Nanobody variants against a cupin type-2 domain-containing protein

A phenylalanine, the second of an adjacent pair on a strand, marked the site on this cupin type-2 domain-containing protein, which also included methionines, glutamines and several charged residues. Nothing here was measured: the structures were predicted, and the effect of each mutation was deduced from how a model rated the interface.

Target sequence: MRIDFNQIQEMTMPCLHGGPGEMSARFFGGEGGKLISCRIHPGGGIGLHSHPTSDDVNFVLLGTGLAVCDGQEESLEPGVCHICKKGSEHSIQNTGEGDLVLLTVVVEREDGREKDT

Starting nanobody: QVQLVESGGGMVQPGGSLRLSCAASGFTFSRYFMAWVRRAPGKGPEWVSTILDDGIVTYYADSVKGRFTISRDNAKNTLYLQMNSLKPEDTALYYCARVTYIGNPKVEDVVDYWGQGTQVTVSS

In silico complex, binder last:
Amino acid sequence: MRIDFNQIQEMTMPCLHGGPGEMSARFFGGEGGKLISCRIHPGGGIGLHSHPTSDDVNFVLLGTGLAVCDGQEESLEPGVCHICKKGSEHSIQNTGEGDLVLLTVVVEREDGREKDT
Amino acid sequence: QVQLVESGGGMVQPGGSLRLSCAASGFTFSRYFMAWVRRAPGKGPEWVSTILDDGIVTYYADSVKGRFTISRDNAKNTLYLQMNSLKPEDTALYYCARVTYIGNPKVEDVVDYWGQGTQVTVSS
Repeated sequence: MRIDFNQIQEMTMPCLHGGPGEMSARFFGGEGGKLISCRIHPGGGIGLHSHPTSDDVNFVLLGTGLAVCDGQEESLEPGVCHICKKGSEHSIQNTGEGDLVLLTVVVEREDGREKDT
Repeated sequence: QVQLVESGGGMVQPGGSLRLSCAASGFTFSRYFMAWVRRAPGKGPEWVSTILDDGIVTYYADSVKGRFTISRDNAKNTLYLQMNSLKPEDTALYYCARVTYIGNPKVEDVVDYWGQGTQVTVSS
């Protein structure tokens, strides 16, 4: 399967989950999860939300930001991968002057029973 | 075993409203993007609207923006289309569709399952 994100319509919208500012994104999805190419514009951020059934894997390609995951701050810069695991919550804020550019993979964990914690 | 069953179609005057429903079964509804697609007499399929799996992100064709609202209830496995300010050009068979991805120029390339459709007729 080959997916050409250049042929997927980019949509500009308010940042997800009640976050400030705007983002522009391209989405691909199905039963196993989704692929997201997104740009969080300056002043923007994805609001705090949980992932009860999935891992949310975010590769930072450009810009600077801050993730807060289960109350822990994680700096974001190019080359960093931020992971919000199933059962966790996070937010992502653009802290830079340009776009925060992410490639995101959301992996559904249908059989992902956690061991006793 | 995937089933998509549309309802709520009918005849309405221009300017009227209808609400379409689609009952989904045989798959994990909350994990899929869903769409409405319509087929006017003698025409190919036309994409109307798409809603992402969580029900928050929505997309609309230019011809229906501001008049139609897509929504979903993942607890009831149901997709909805609220159609307001209906025009004769909206006359078509409306299909509930399961979508594998978004932003493809051809509807056939992004839809893997279709319902049987519900007829909407807008006439004076």

Residues are numbered sequentially along each chain, not by an antibody scheme. In the starting complex, the binder's Phe33, Leu52 and Tyr101 lay against the target's Phe27 and Phe28 pair, while binder Arg31 and Asp53 supplied salt bridges.

The first variant carried D54T in CDR2, where Asp54 had no consistent contact with the target. The mutation was predicted to be neutral. Threonine found no partner either, which probably explained the indifference, and the starting design remained the running best.

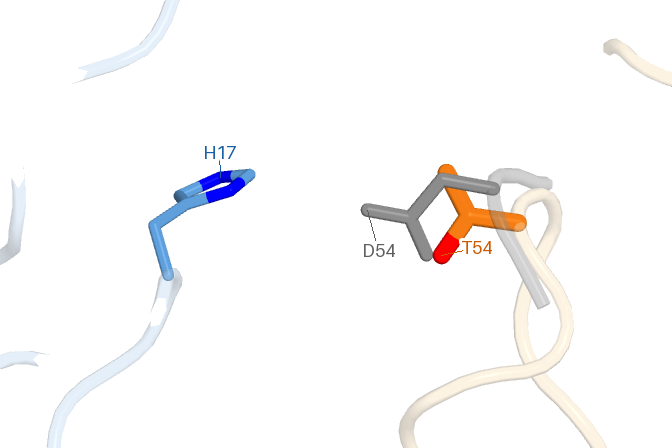
D54T is shown with target His17, with the old side chain in gray, the new one in orange and the target in blue. Dashes in these pictures mark polar contacts in a single prediction; the description keeps to bonds found in a majority of the models.

V110G removed a CDR3 valine that made no stable contact with the target. Predicted affinity rose sharply, and this variant became the running best. Gly110 did not engage the target, but binder Asn104 now rested against target Gln9. Glycine's backbone freedom may have let the loop settle more favorably.

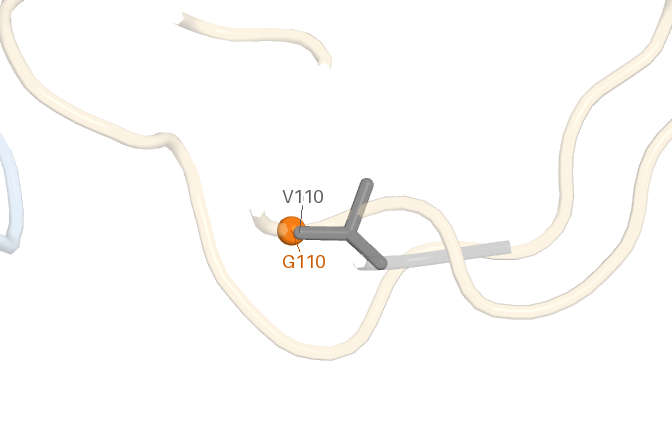
V110G is shown with no target residue near enough to draw.

Y101G stripped CDR3 of a ring that lay against target Ile8 and Phe28. Computed binding went down steeply, and the nanobody could no longer be placed with confidence. The tyrosine, which was kept, probably anchored the loop by covering these hydrophobic side chains.

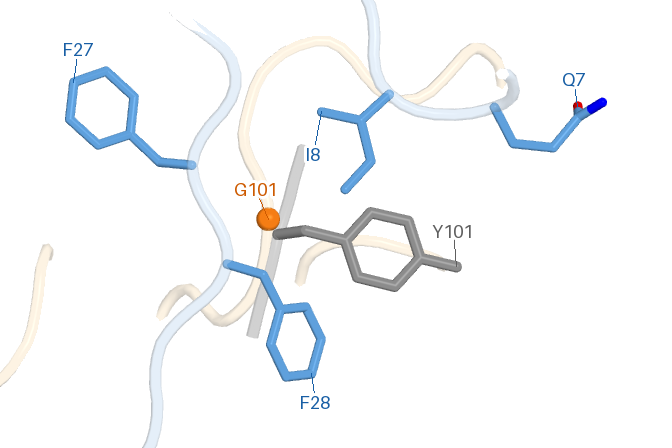
Y101G is shown with target Gln7, Ile8, Phe27 and Phe28.

G103P replaced a CDR3 glycine that only grazed target Gln7 and Gln9. Predicted affinity held steady, so the running best stood. Proline brushed Gln7, while binder Val57 reached target Met11 and binder Tyr59 reached Gln9, with no evident benefit.

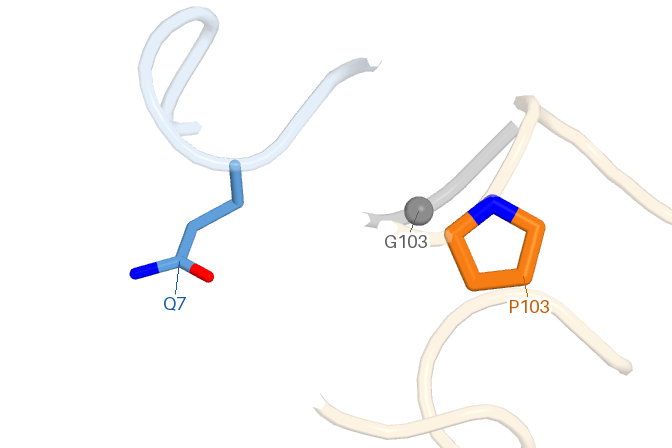
G103P is shown beside target Gln7.

In CDR2, L52V shortened a leucine that leaned on target Phe27. This variant was expected to be a weaker binder and was set aside. Valine made no lasting contact, suggesting that leucine's extra length was needed to reach the ring.

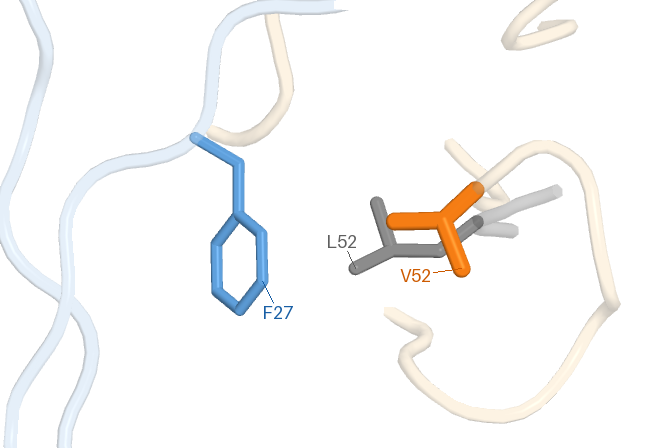
L52V is shown beside target Phe27.

The next variant combined Y32H in CDR1 with N104R and P105Y in CDR3. Tyr32 had touched target Gly30 and Glu31, hydrogen bonding to the latter. Asn104 had paired its backbone with target Gln7 and touched Gln9, while Pro105 had no regular partner. The predicted effect was positive, and all three mutations entered the running best.

His32 stayed against target Glu31, and Tyr105 met Gln7. Arg104 kept the backbone pairing, lay along target Gln7 and Ile8, and hydrogen bonded to the backbone of Asn6, although it approached the like charge of target Arg26. Fuller coverage around Gln7 may have helped, but no single mutation could be credited.

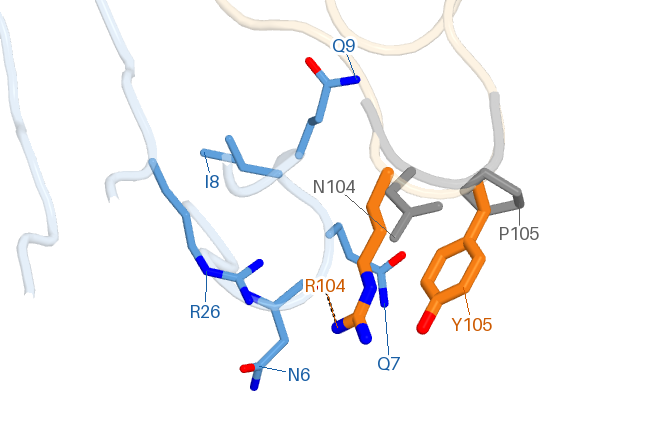
N104R and P105Y are shown with target Asn6, Gln7, Ile8, Gln9 and Arg26.

I102V trimmed a CDR3 isoleucine that both touched target Gln9 and paired with its backbone. Computed binding was essentially unchanged, and isoleucine stayed. Valine preserved both interactions, so the missing carbon seemed to matter little, even though binder Trp47 lost touch with Gln9.

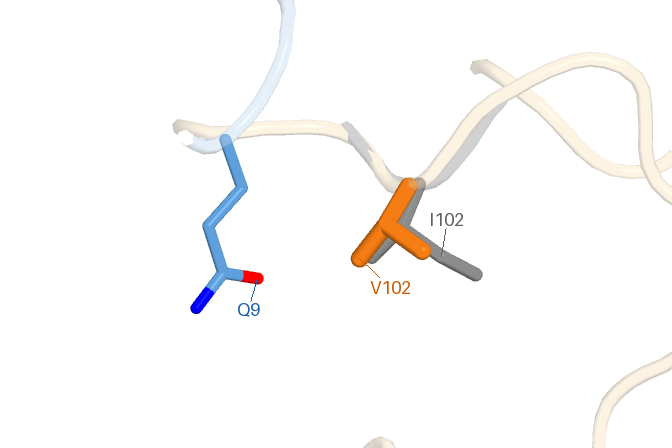
I102V is shown beside target Gln9.

R31K exchanged one positive residue for another in CDR1, where Arg31 sat against target Glu31. The predicted effect was negligible, and arginine was retained. Lysine kept that contact and formed a salt bridge with target Glu110, so either side chain apparently suited this acidic patch.

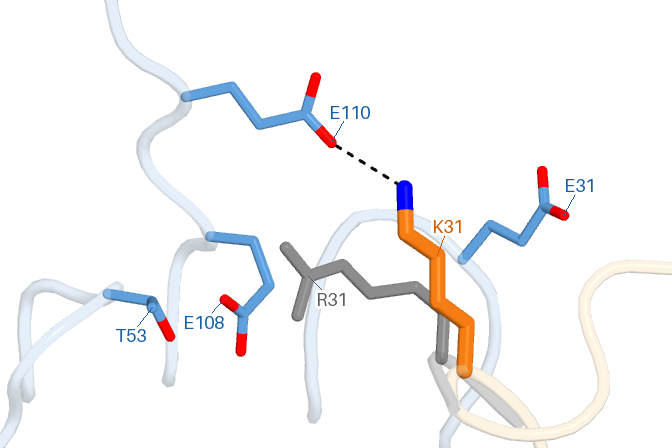
R31K is shown with target Glu31, Thr53, Glu108 and Glu110.

T28N, T100Q and R104S were made together. Thr28 in CDR1 had hydrogen bonded to target Glu31, Thr100 in CDR3 had touched target Phe28 and paired with the Gly29 backbone, and Arg104 had spanned target Asn6 to Ile8. The combination was predicted to be neutral and was not carried forward. Asn28 only skimmed Glu31, but Gln100 kept threonine's interactions and Ser104 still bonded to the Gln7 backbone. The surviving backbone bonds may explain the tolerance, although opposing effects could have cancelled.

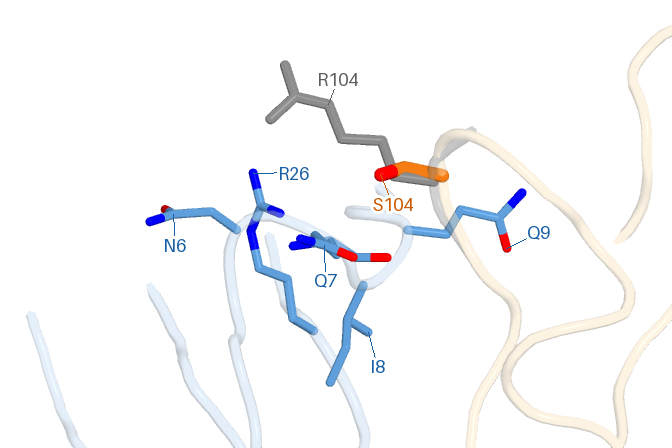
R104S is shown with target Asn6, Gln7, Ile8, Gln9 and Arg26.

G103P was then made on the running best that included His32, Arg104 and Tyr105, where Gly103 still lightly touched target Gln7 and Gln9. Computed binding went up, and the proline was adopted. Its own contacts remained marginal. Elsewhere, binder Arg31 gained a salt bridge to target Glu31, His32 met target Gly30 and Asp53 settled against target Lys34, while binder Trp47 and Val57 lost contacts. Proline may have stiffened the loop in a shape that was useful only alongside the newer residues, which would fit its earlier neutral result.

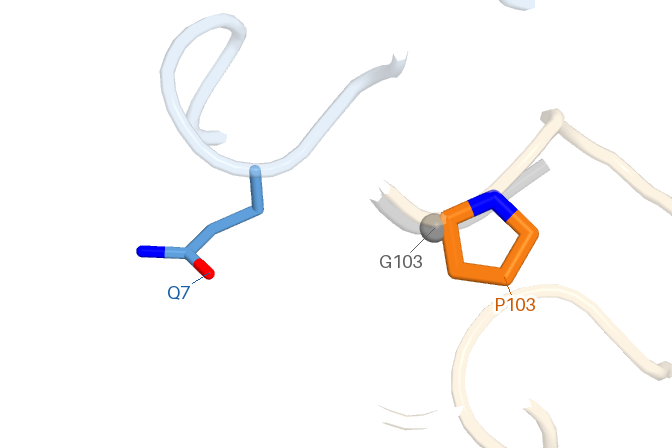
G103P is shown next to target Gln7.

I102D put a negative charge where isoleucine had paired with the backbone of target Gln9 and nestled against Gln9 and Met11. Predicted affinity fell heavily, and the mutation was dropped. The nanobody shifted, with Asp102 now touching target Phe28 and taking over the Gly29 backbone bond from binder Thr100. Binder Arg31 also lost its salt bridge. A carboxylate was probably a poor match for a spot beside methionine that accepted isoleucine or valine.

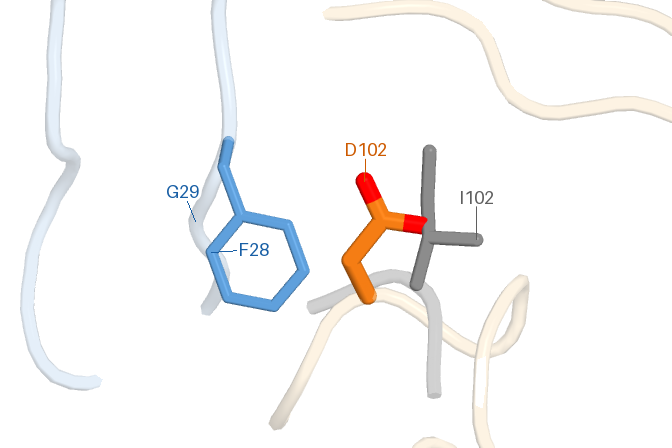
I102D is shown with target Phe28 and Gly29, with the old binder overlaid on the new pose.

R104I placed a hydrophobic residue where arginine had bonded to target Asn6 and Gln7, close to Arg26. Computed binding hardly moved, leaving the running best in place. Isoleucine retained the Gln7 backbone bond and lay across target Gln7, Ile8 and Gln9. Added packing and relief of charge repulsion may have offset the lost bond to Asn6.

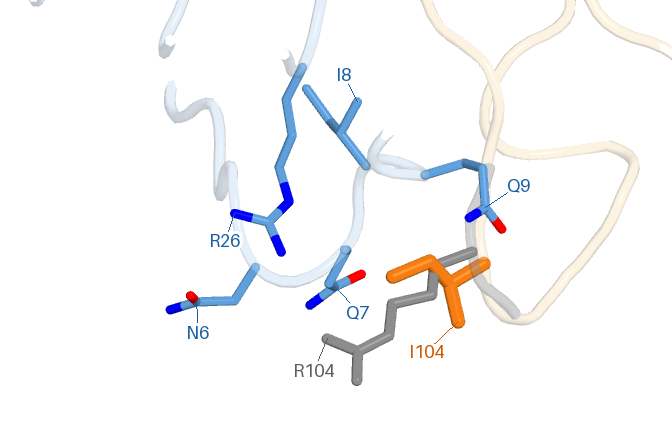
R104I is shown with target Asn6, Gln7, Ile8, Gln9 and Arg26.

Another variant joined H32R, D53W and R104W. His32 had touched target Gly30 and hydrogen bonded to Glu31, Asp53 in CDR2 had formed a salt bridge with target Lys34, and Arg104 had held target Asn6 and Gln7. The predicted effect was strongly negative, and none was kept. Arg32 touched only Gly30, and Trp53 lay on target Phe27 and Lys34 with no charge pairing. Trp104 made extensive contacts from Asn6 to Gln9, while binder Tyr105 left Gln7. The lost polar interactions were plausible causes, but the mutations' effects could not be separated.

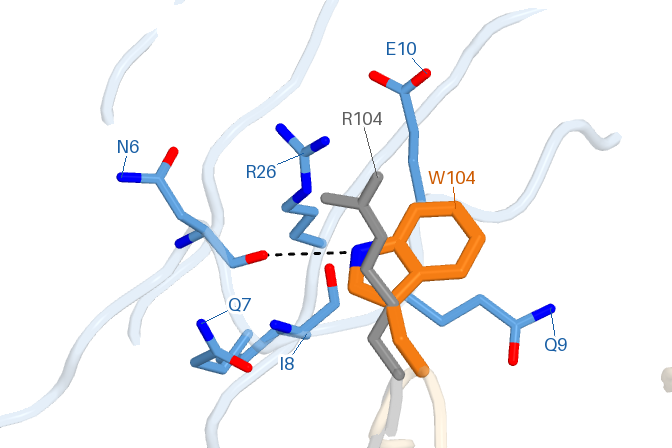
R104W is shown with target Asn6 through Glu10 and Arg26.

Y105G removed the CDR3 ring resting on target Gln7. Predicted affinity stayed about level, and tyrosine remained in the running best. Glycine scarcely reached Gln7, but binder Arg104 spread onto target Ile8 and Gln9, perhaps compensating.

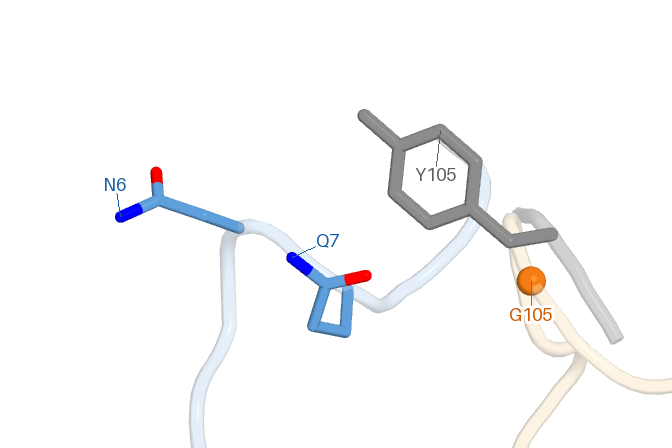
Y105G is shown with target Asn6 and Gln7.

T100N altered the threonine that touched target Phe28 and paired with Gly29. The mutation was predicted to be neutral and was not taken up. Asparagine kept both interactions and added a hydrogen bond to the Gly29 backbone. That bond may have done little more than replace one with water.

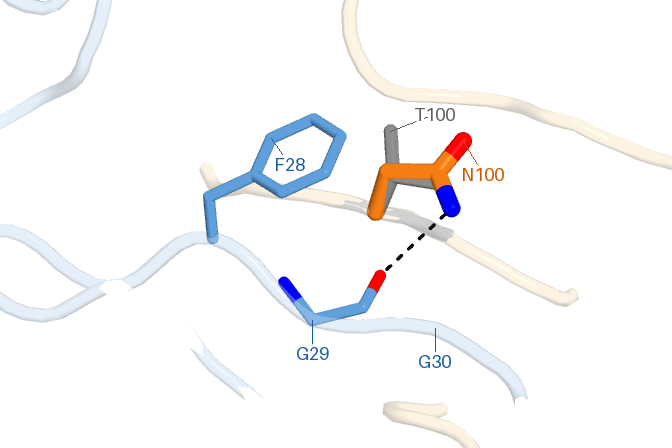
T100N is shown with target Phe28, Gly29 and Gly30.

L52G, T100E and R104T together changed residues that had lain against target Phe27, Phe28 and Gln7, respectively. The variant was expected to be a much weaker binder, so the running best was unchanged. Glu100 and Thr104 kept their backbone bonds, but Gly52 lost Phe27, and binder Phe33 came away from target Phe28, Gly29 and Lys34. Losing the leucine was a likely contributor given L52V, though the other mutations, including the new charge beside Phe28, could have shared the blame.

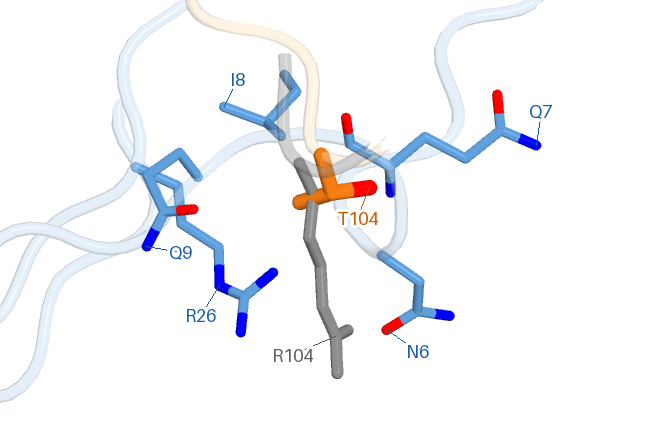
R104T is shown with target Asn6, Gln7, Ile8, Gln9 and Arg26.

T58Q lengthened a CDR2 residue in glancing contact with target Met11. Computed binding was much the same, and threonine stayed. Glutamine also only brushed Met11, suggesting a peripheral position. Binder Arg31 lost its salt bridge to target Glu31 at no apparent cost.

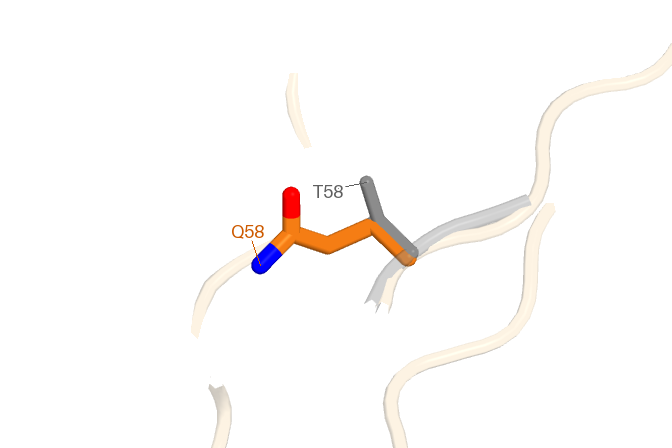
T58Q is shown with no target residue close enough to appear.

D53Y replaced the aspartate that paired with target Lys34 while sitting near the like charge of target Glu108. It was predicted to be deleterious and was not retained. Tyrosine still touched Lys34 but could not form the salt bridge, and CDR1 lost its own bridge to target Glu31 and its contact with Gly30. As with tryptophan here, aromatic bulk seemed a poor substitute for a small, complementary charge.

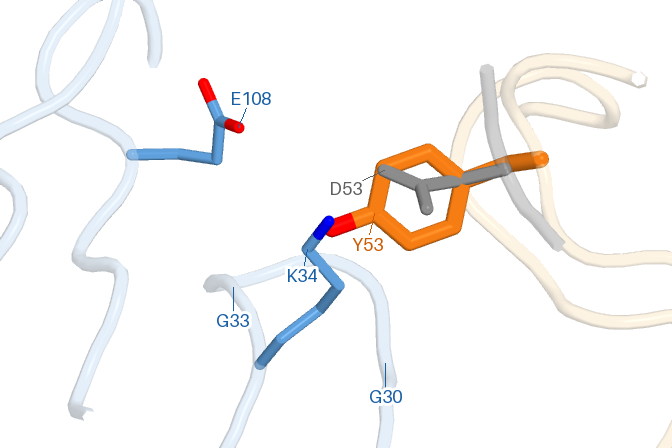
D53Y is shown with target Gly30, Gly33, Lys34 and Glu108.

The best design overall carried Y32H, G103P, N104R, P105Y and V110G. Its computed binding was far above that of the start, and its interface was modelled with confidence.

Best design: QVQLVESGGGMVQPGGSLRLSCAASGFTFSRHFMAWVRRAPGKGPEWVSTILDDGIVTYYADSVKGRFTISRDNAKNTLYLQMNSLKPEDTALYYCARVTYIPRYKVEDGVDYWGQGTQVTVSS

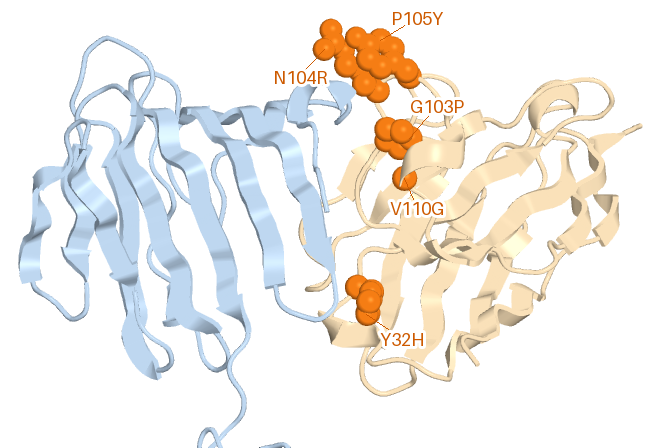
The whole final complex is shown with the target in pale blue, the binder in pale orange and the side chains that differ from the start as orange spheres.

Taken together, the predictions favored a binder that covered the target's Phe27 and Phe28, with an aromatic ring at binder position 101 and a leucine's reach at 52, alongside Phe33, which was never varied. They also favored a branched hydrophobic residue at 102, near target Gln9 and Met11, and aspartate at 53, opposite target Lys34. Binder positions 100, 102 and 104 made backbone bonds to target Gly29, Gln9 and Gln7. Position 100 accepted several uncharged polar side chains, and 104 accepted quite different ones.

Loop shape appeared to count as well, with glycine preferred at binder position 110 and proline at 103 once His32, Arg104 and Tyr105 were present. Binder positions 31, 54, 58 and 105 tolerated the substitutions tried. The predictions argued against shrinking residues 52 or 101, putting an acid at 102, or trading the charge at 53 for an aromatic ring.